User: The target is a DUF6455 domain-containing protein from Rhodobacterales.

Target sequence: MKDKALHLGDPELHFWLTRSVARAMGVDLSAAMARGLLSAEDYAAMVARCQSCPHVARCTAWLGHGALQHGKPLDACAHREILERLQ

Starting minibinder: SEHEIRIAVYEFFIKLSNLSDSEFKKKVRKTFRALVKKLGLDPKEVGEEKFTEGMSEAELFRLMYKVFARLVEKKGLSPKEALEIVDETAKEVQ

Folding the sequences together gives this model.
Amino acid sequence: MKDKALHLGDPELHFWLTRSVARAMGVDLSAAMARGLLSAEDYAAMVARCQSCPHVARCTAWLGHGALQHGKPLDACAHREILERLQ
Amino acid sequence: SEHEIRIAVYEFFIKLSNLSDSEFKKKVRKTFRALVKKLGLDPKEVGEEKFTEGMSEAELFRLMYKVFARLVEKKGLSPKEALEIVDETAKEVQ
């Protein structure tokens, strides 16, 4: 368990953000896991990387205003490359 | 451990990740309620009294984490065994 001084985001929030970005990009995480392309440990690492993201307000706004309409996450999103590979 | 429990909760949630947000939350809520009833869990210890239709995914994650933790820490199950019970229960609910 890390000290609070590291300023990591809430893991529960970042779980929601990670799933929401995947969904906006049309990635079926359940299918990826069933096919062996994504482990639970891989997903935990994705959430952990998201916890360090400085763009939570922008990501949340993007998710609320047009993510499903446009389908492209923020350029700086840590999940962009891995989710593109799972598309 | 907390890490292993968190991974088990992630695995449960990932298996439901193709559902819409509404259906995801609905499935998680039904699974939580069924687990409390089936396993005789104390609703106050796992937070059922705070259960509302408006709970966020983050709040539902915290509730399910408590259920998994209860199974592992108080009932002596491995996280894998806990996940098997939770997955089976999720399949039983609509």
């Amino acid at each position: 368990m890390k000290d609070k001084a590291l300023h990591l985001g809430d893991p529960e929030l970042h779980f929601w953000l990670t799933r929401s970005v995947a969904r906006a990009m049309g990635v079926d995480l359940s299918a990826a896991m069933a096919r062996g392309l994504l482990s639970a440990e891989d997903y935990a690492a994705m959430v952990a990387r998201c916890q360090s993201c400085p763009h939570v307000a922008r990501c949340t706004a993007w998710l609320g205003h047009g993510a499903l309409q446009h389908g492209k996450p923020l350029d700086a999103c840590a999940h962009r490359e891995i989710l593109e590979r799972l598309q | 451990s907390e890490h292993e429990i968190r991974i088990a909760v992630y695995e449960f949630f990932i298996k439901l990740s193709n559902l819409s947000d509404s259906e995801f939350k609905k499935k998680v809520r039904k699974t939580f309620r069924a687990l409390v009833k089936k396993l005789g869990l104390d609703p106050k210890e796992v937070g059922e009294e705070k259960f509302t239709e408006g709970m966020s995914e983050a709040e539902l994650f915290r509730l399910m984490y408590k259920v998994f933790a209860r199974l592992v820490e108080k009932k002596g199950l491995s996280p894998k065994e806990a996940l098997e019970i939770v997955d089976e229960t999720a399949k039983e609910v609509q």

Model: All structures and outcomes here come from computer predictions, not laboratory measurements.

User: What happens to the binder with aspartate in place of Ile14, leucine in place of Phe24 and lysine in place of Glu57?

Model: Predicted affinity falls sharply, with no reliable pose. In the starting binder, Ile14 on helix 1 packs against target Leu29, Met33 and Tyr43, while Phe24 and Glu57 meet target Arg19, the latter through a salt bridge. Burying a charge and reversing another could both hurt.

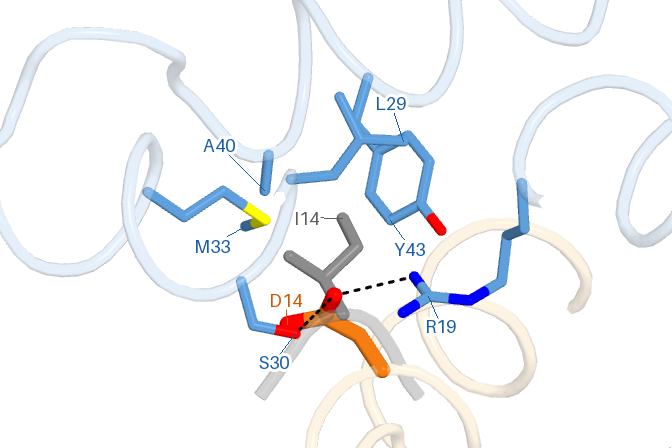
Aspartate in place of Ile14 near target Leu29, Met33 and Tyr43, with the old side chain gray, the new orange and target residues blue. Throughout, dashed lines are the polar contacts of just the one model drawn; the description keeps to bonds found in a majority of the models.

User: What about alanine in place of Tyr10, tyrosine in place of Ile14 and aspartate in place of Ser20?

Model: The calculation strongly disfavors this mutant and cannot place it confidently. Alanine lacks the ring that lies against target Phe15, Tyr43, Ala44 and Val47, and tyrosine may crowd position 14.

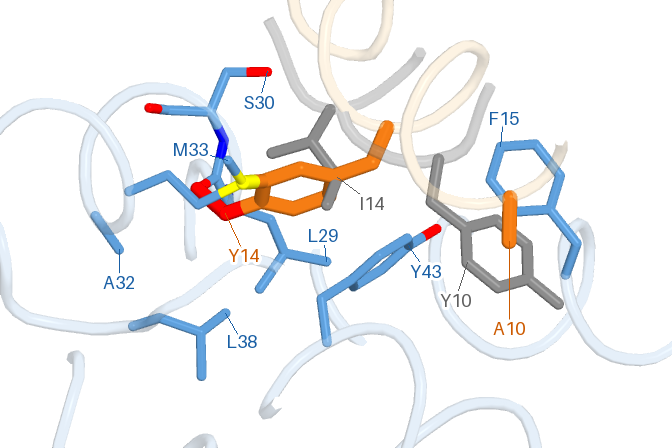
Tyrosine in place of Ile14 and alanine in place of Tyr10, near target Phe15, Met33 and Tyr43.

User: And valine in place of Ile7, leucine in place of Ile14, threonine in place of Val28 and glutamate in place of Phe61?

Model: Predicted affinity rises, making this the parent sequence. Leu14 keeps isoleucine's contacts and adds target Ala40, perhaps fitting better. Val7 holds the same partners, and Thr28 is off the interface. Glu61 reaches target Phe15 but sits near like-charged Glu12. Binder His3 gains a hydrogen bond to target Glu41. No single edit can be credited.

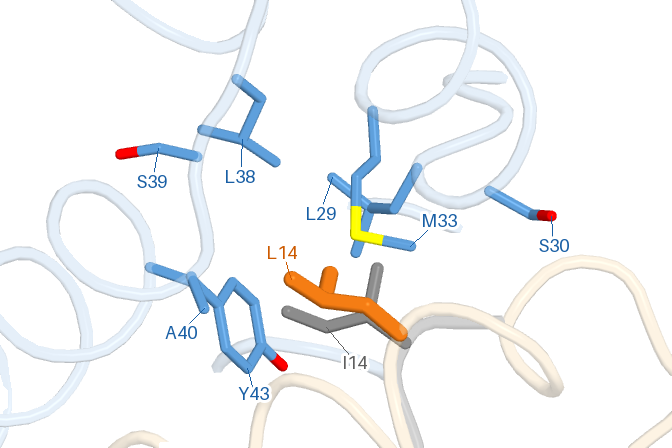
Leucine in place of Ile14, near target Leu29, Met33, Ala40 and Tyr43.

User: Next, isoleucine in place of Val7, aspartate in place of Leu19 and glutamate in place of Phe24?

Model: Predicted affinity falls steeply, and the pose becomes uncertain. Isoleucine was tolerated at the start, so suspicion goes to the new acids, particularly Glu24, which removes a ring resting on target Phe15 and Arg19.

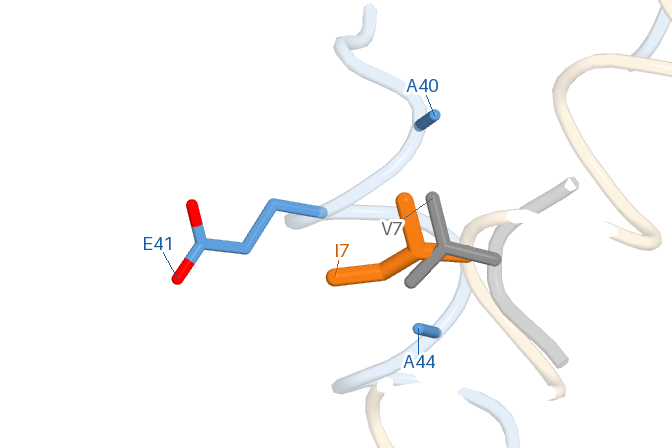
Isoleucine in place of Val7, near target Ala40 and Glu41.

User: How about glutamine in place of Glu11, phenylalanine in place of Leu19 and glutamine in place of Arg62?

Model: This mutant is disfavored by the calculation. Gln11 still touches target Ala40, and Phe19 adds a backbone hydrogen bond to target Arg23. Neutral Gln62, however, loses the salt bridge to target Glu12, a plausible cost.

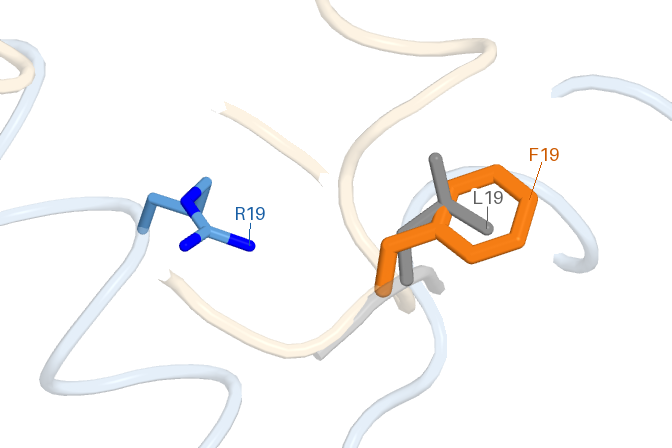
Phenylalanine in place of Leu19, beside target Arg19.

User: Tyrosine in place of Ala58, aspartate in place of Glu61 and glutamate in place of Arg62?

Model: A large fall in predicted affinity follows, without a dependable pose. These helix 4 positions all face target Glu12. Glu62 probably turns attraction into repulsion, and Tyr58 may be too bulky.

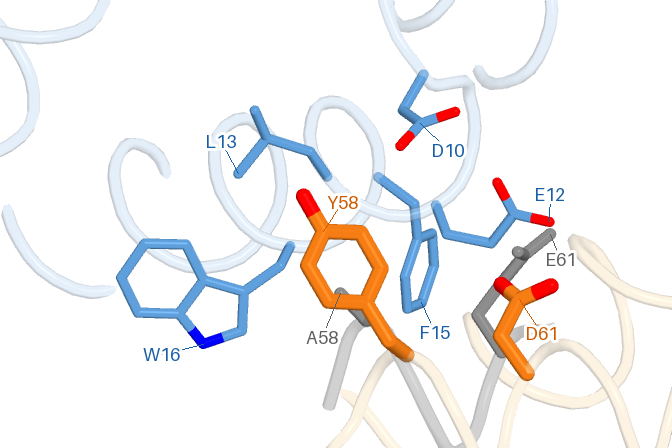
Tyrosine in place of Ala58 and aspartate in place of Glu61, near target Glu12 and Trp16.

User: What of alanine in place of Leu14, valine in place of Leu19, arginine in place of Ser20 and tyrosine in place of Glu61?

Model: It is heavily disfavored by the calculation, which settles on no clear complex. Alanine likely underfills leucine's hydrophobic site, while Arg20 brings positive charge toward target Arg19 and Arg23.

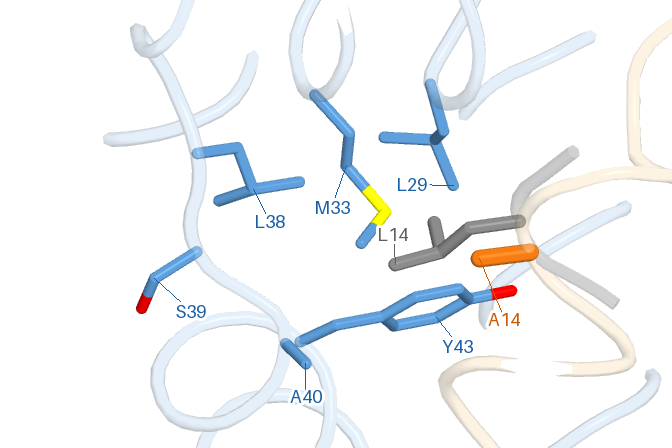
Alanine in place of Leu14, near target Leu29, Met33 and Tyr43.

User: Tyrosine in place of Arg6, phenylalanine in place of Tyr10, glutamate in place of Leu14 and leucine in place of Ala58?

Model: Predicted affinity falls a long way, with no trustworthy pose. Glutamate in the nonpolar site at 14 is the likeliest cause. That obscures the other edits, including replacing Arg6, which rests on target Pro11.

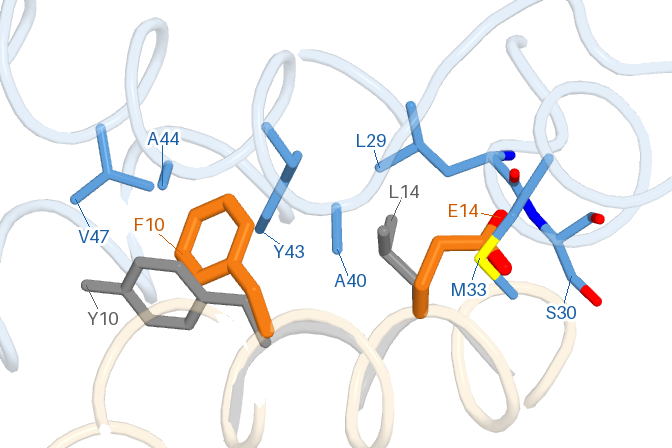
Phenylalanine in place of Tyr10 and glutamate in place of Leu14, overlaid on the parent's pose near target Met33 and Tyr43.

User: And valine in place of Leu14, lysine in place of Leu16 and methionine in place of Ser17?

Model: Predicted affinity falls. Val14 keeps target Met33 but loses Leu29, Ala40 and Tyr43, and Lys16 only grazes the target. Met17 reaches into the same patch, apparently without compensating, and gives up serine's hydrogen bond to the backbone of target Ser30.

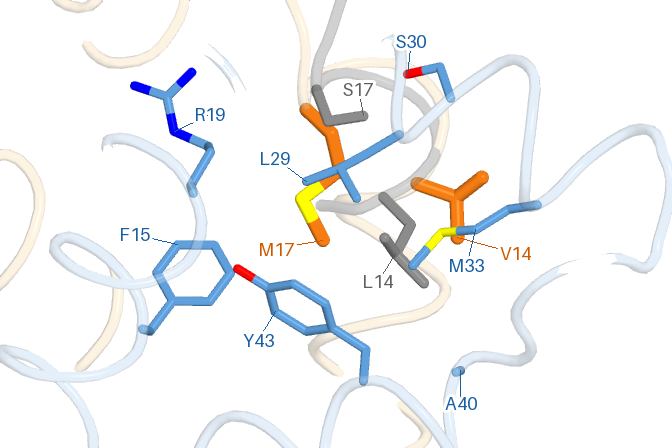
Methionine in place of Ser17 and valine in place of Leu14, near target Phe15, Leu29 and Tyr43.

User: What about glutamine in place of Lys27 and tyrosine in place of Phe32?

Model: The calculation favors this mutant, which becomes the parent sequence. Neither helix 2 position steadily touches the target, before or after. Binder Glu57 picks up target Phe15, but the contacts offer little explanation.

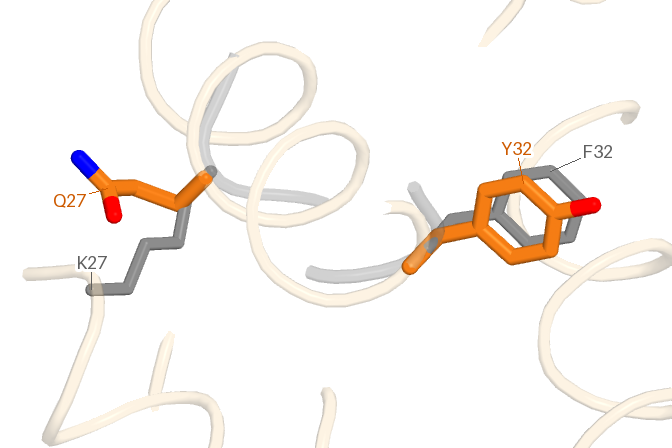
Glutamine in place of Lys27 and tyrosine in place of Phe32, with no target residue nearby.

User: Serine in place of Asp21, arginine in place of Lys26 and valine in place of Thr31?

Model: Predicted affinity rises markedly, and these edits join the parent sequence. Ser21 gives up salt bridges to target Arg19 and Arg23, while binder Ser20 gains a backbone hydrogen bond to that same Arg19. Positions 26 and 31 lie off the interface. The binder's loop may sit better, though contacts hardly explain so large a gain.

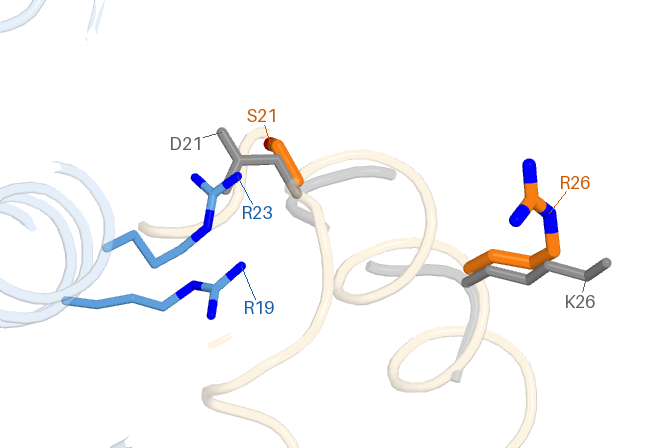
Serine in place of Asp21 and arginine in place of Lys26, with target Arg19 and Arg23.

User: Tyrosine in place of Asn18, tyrosine in place of Leu19 and tryptophan in place of Ser21?

Model: The mutant is strongly disfavored by the calculation, its pose unresolved. Large rings may distort the loop where Leu19 makes backbone hydrogen bonds with target Arg19 and Arg23.

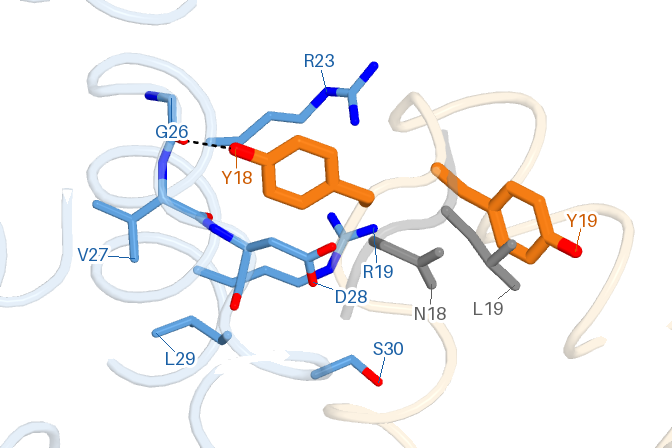
Tyrosines in place of Asn18 and Leu19, near target Arg19, Arg23 and Asp28.

User: Aspartate in place of Leu16, leucine in place of Asn18 and aspartate in place of Ser21?

Model: Predicted affinity falls substantially. Asp21 restores its salt bridges, Leu18 meets target Asp28, and Asp16 makes no lasting contact. Yet binder Leu14 loses target Ala40, and binder Ser17 its backbone bond to target Arg19, suggesting that helix 1 shifts.

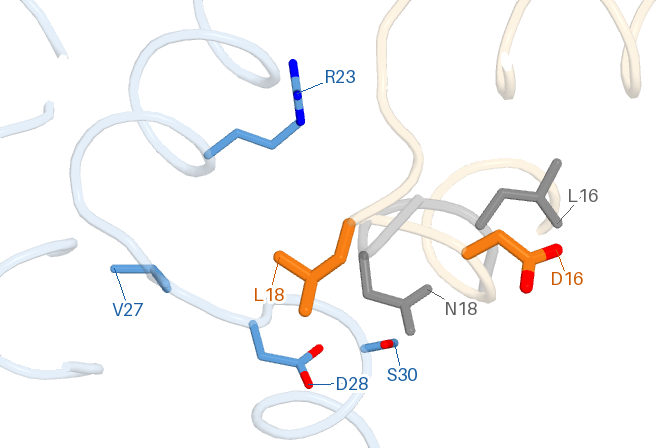
Leucine in place of Asn18 and aspartate in place of Leu16, near target Arg23 and Asp28.

User: How about asparagine in place of Glu11, aspartate in place of Leu16, lysine in place of Glu57 and glutamine in place of Ala58?

Model: Down goes predicted affinity, by a wide margin, with no convincing pose. Glu57 lies against target Trp16 and pairs with target Arg19, which lysine would probably repel.

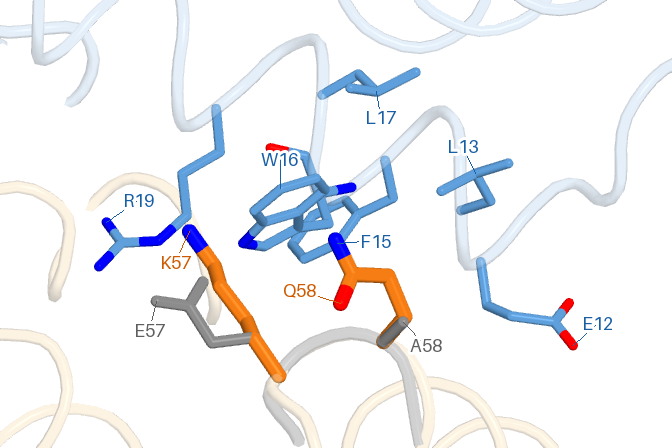
Glutamine in place of Ala58 and lysine in place of Glu57, overlaid on the parent's pose near target Trp16 and Arg19.

User: Arginine in place of Ser20, leucine in place of Glu57 and glycine in place of Arg62?

Model: The calculation disfavors this greatly and leaves the placement uncertain. Leucine and glycine cannot form helix 4's salt bridges to target Arg19 and Glu12, and glycine may also loosen the helix.

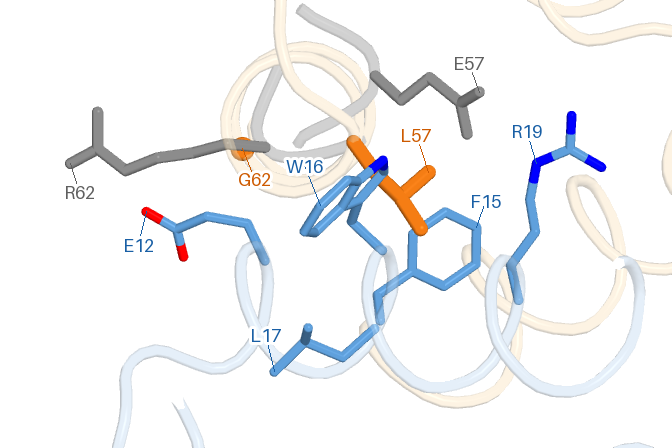
Leucine in place of Glu57 and glycine in place of Arg62, overlaid on the parent's pose near target Glu12 and Arg19.

User: Threonine in place of Leu14, leucine in place of Ser17, lysine in place of Ala58 and phenylalanine in place of Glu61?

Model: Predicted affinity falls sharply. Leu17 and Lys58 touch more of the target, and Phe61 keeps glutamate's partners. But Thr14 loses target Leu29, Ala40 and Tyr43. As with valine, a larger neighbor at 17 seems no substitute for leucine at 14.

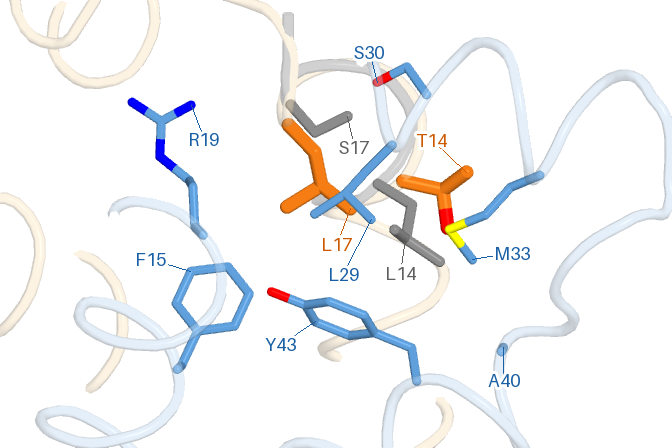
Leucine in place of Ser17 and threonine in place of Leu14, near target Leu29, Met33 and Tyr43.

User: Arginine in place of Glu11 and proline in place of Leu19?

Model: This pair is strongly disfavored by the calculation. Arg11 still touches target Ala40, but Pro19 loses the backbone bonds to target Arg19 and Arg23, and binder Ser17 parts from target Leu29 and Ser30. Rigid proline probably reshapes the loop.

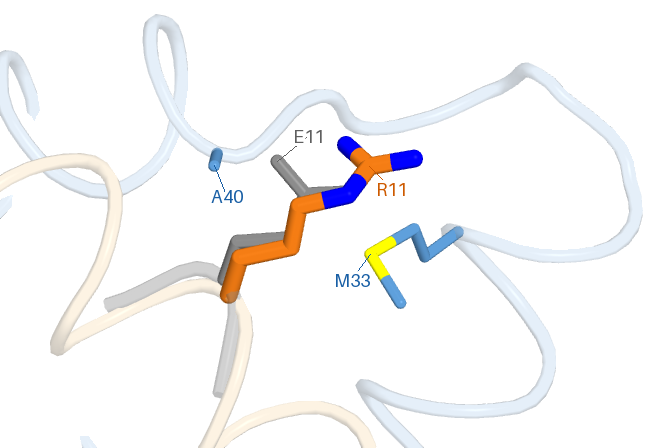
Arginine in place of Glu11, near target Met33 and Ala40.

User: Tryptophan in place of Val7, Leu19 and Ser21 alike, with threonine in place of Ala58?

Model: Predicted affinity falls steeply, and no credible pose emerges. Tryptophan may overfill valine's spot against target Ala40 and Glu41, or crowd the loop.

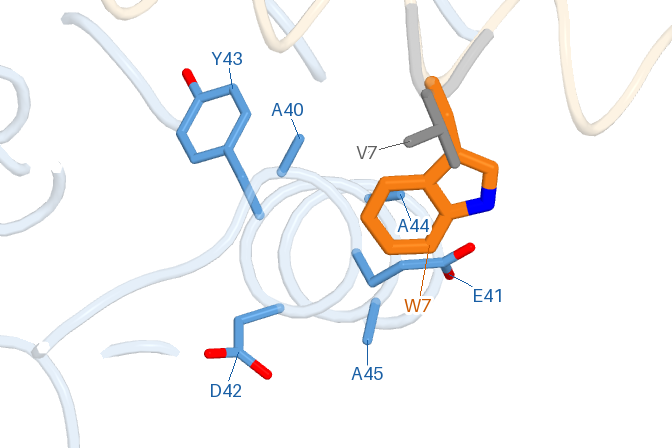
Tryptophan in place of Val7, overlaid on the parent's pose near target Ala40, Glu41 and Ala44.

User: Which design comes out best, and what does this target want?

Model: The best carries Val7, Leu14, Ser21, Arg26, Gln27, Thr28, Val31, Tyr32 and Glu61, with a confidently modelled interface and predicted affinity far above the start.

Final sequence: SEHEIRVAVYEFFLKLSNLSSSEFKRQTRKVYRALVKKLGLDPKEVGEEKFTEGMSEAELERLMYKVFARLVEKKGLSPKEALEIVDETAKEVQ

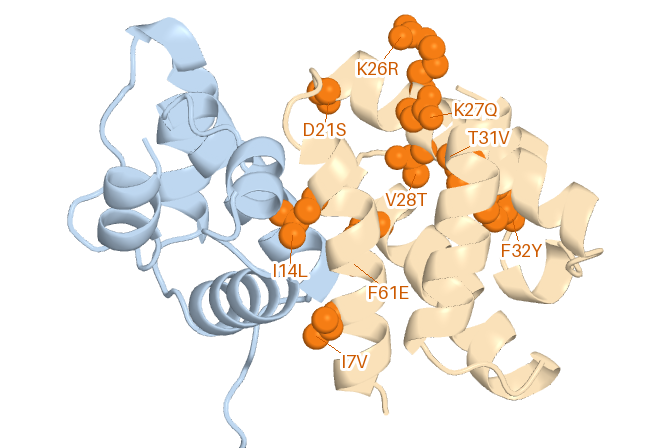
The final complex, target pale blue and binder pale orange, with changed side chains as orange spheres.

Edits always came in groups, so individual preferences are inferred. The predictions favor a hydrophobic face on helix 1: leucine at 14 against target Leu29, Met33, Ala40 and Tyr43, an aromatic ring at 10, and a modest aliphatic side chain at 7. They favor small serines at 17, 20 and 21, a loop whose backbone can bond to target Arg19 and Arg23, and Phe24 against target Phe15. On helix 4, they favor a small residue at 58, with Glu57 and Arg62 pairing with target Arg19 and Glu12.

They disfavor charged, shorter or much larger residues at 14, proline or clustered rings around the loop, and removing or reversing helix 4's paired charges. Extra contacts or salt bridges elsewhere do not guarantee higher predicted affinity.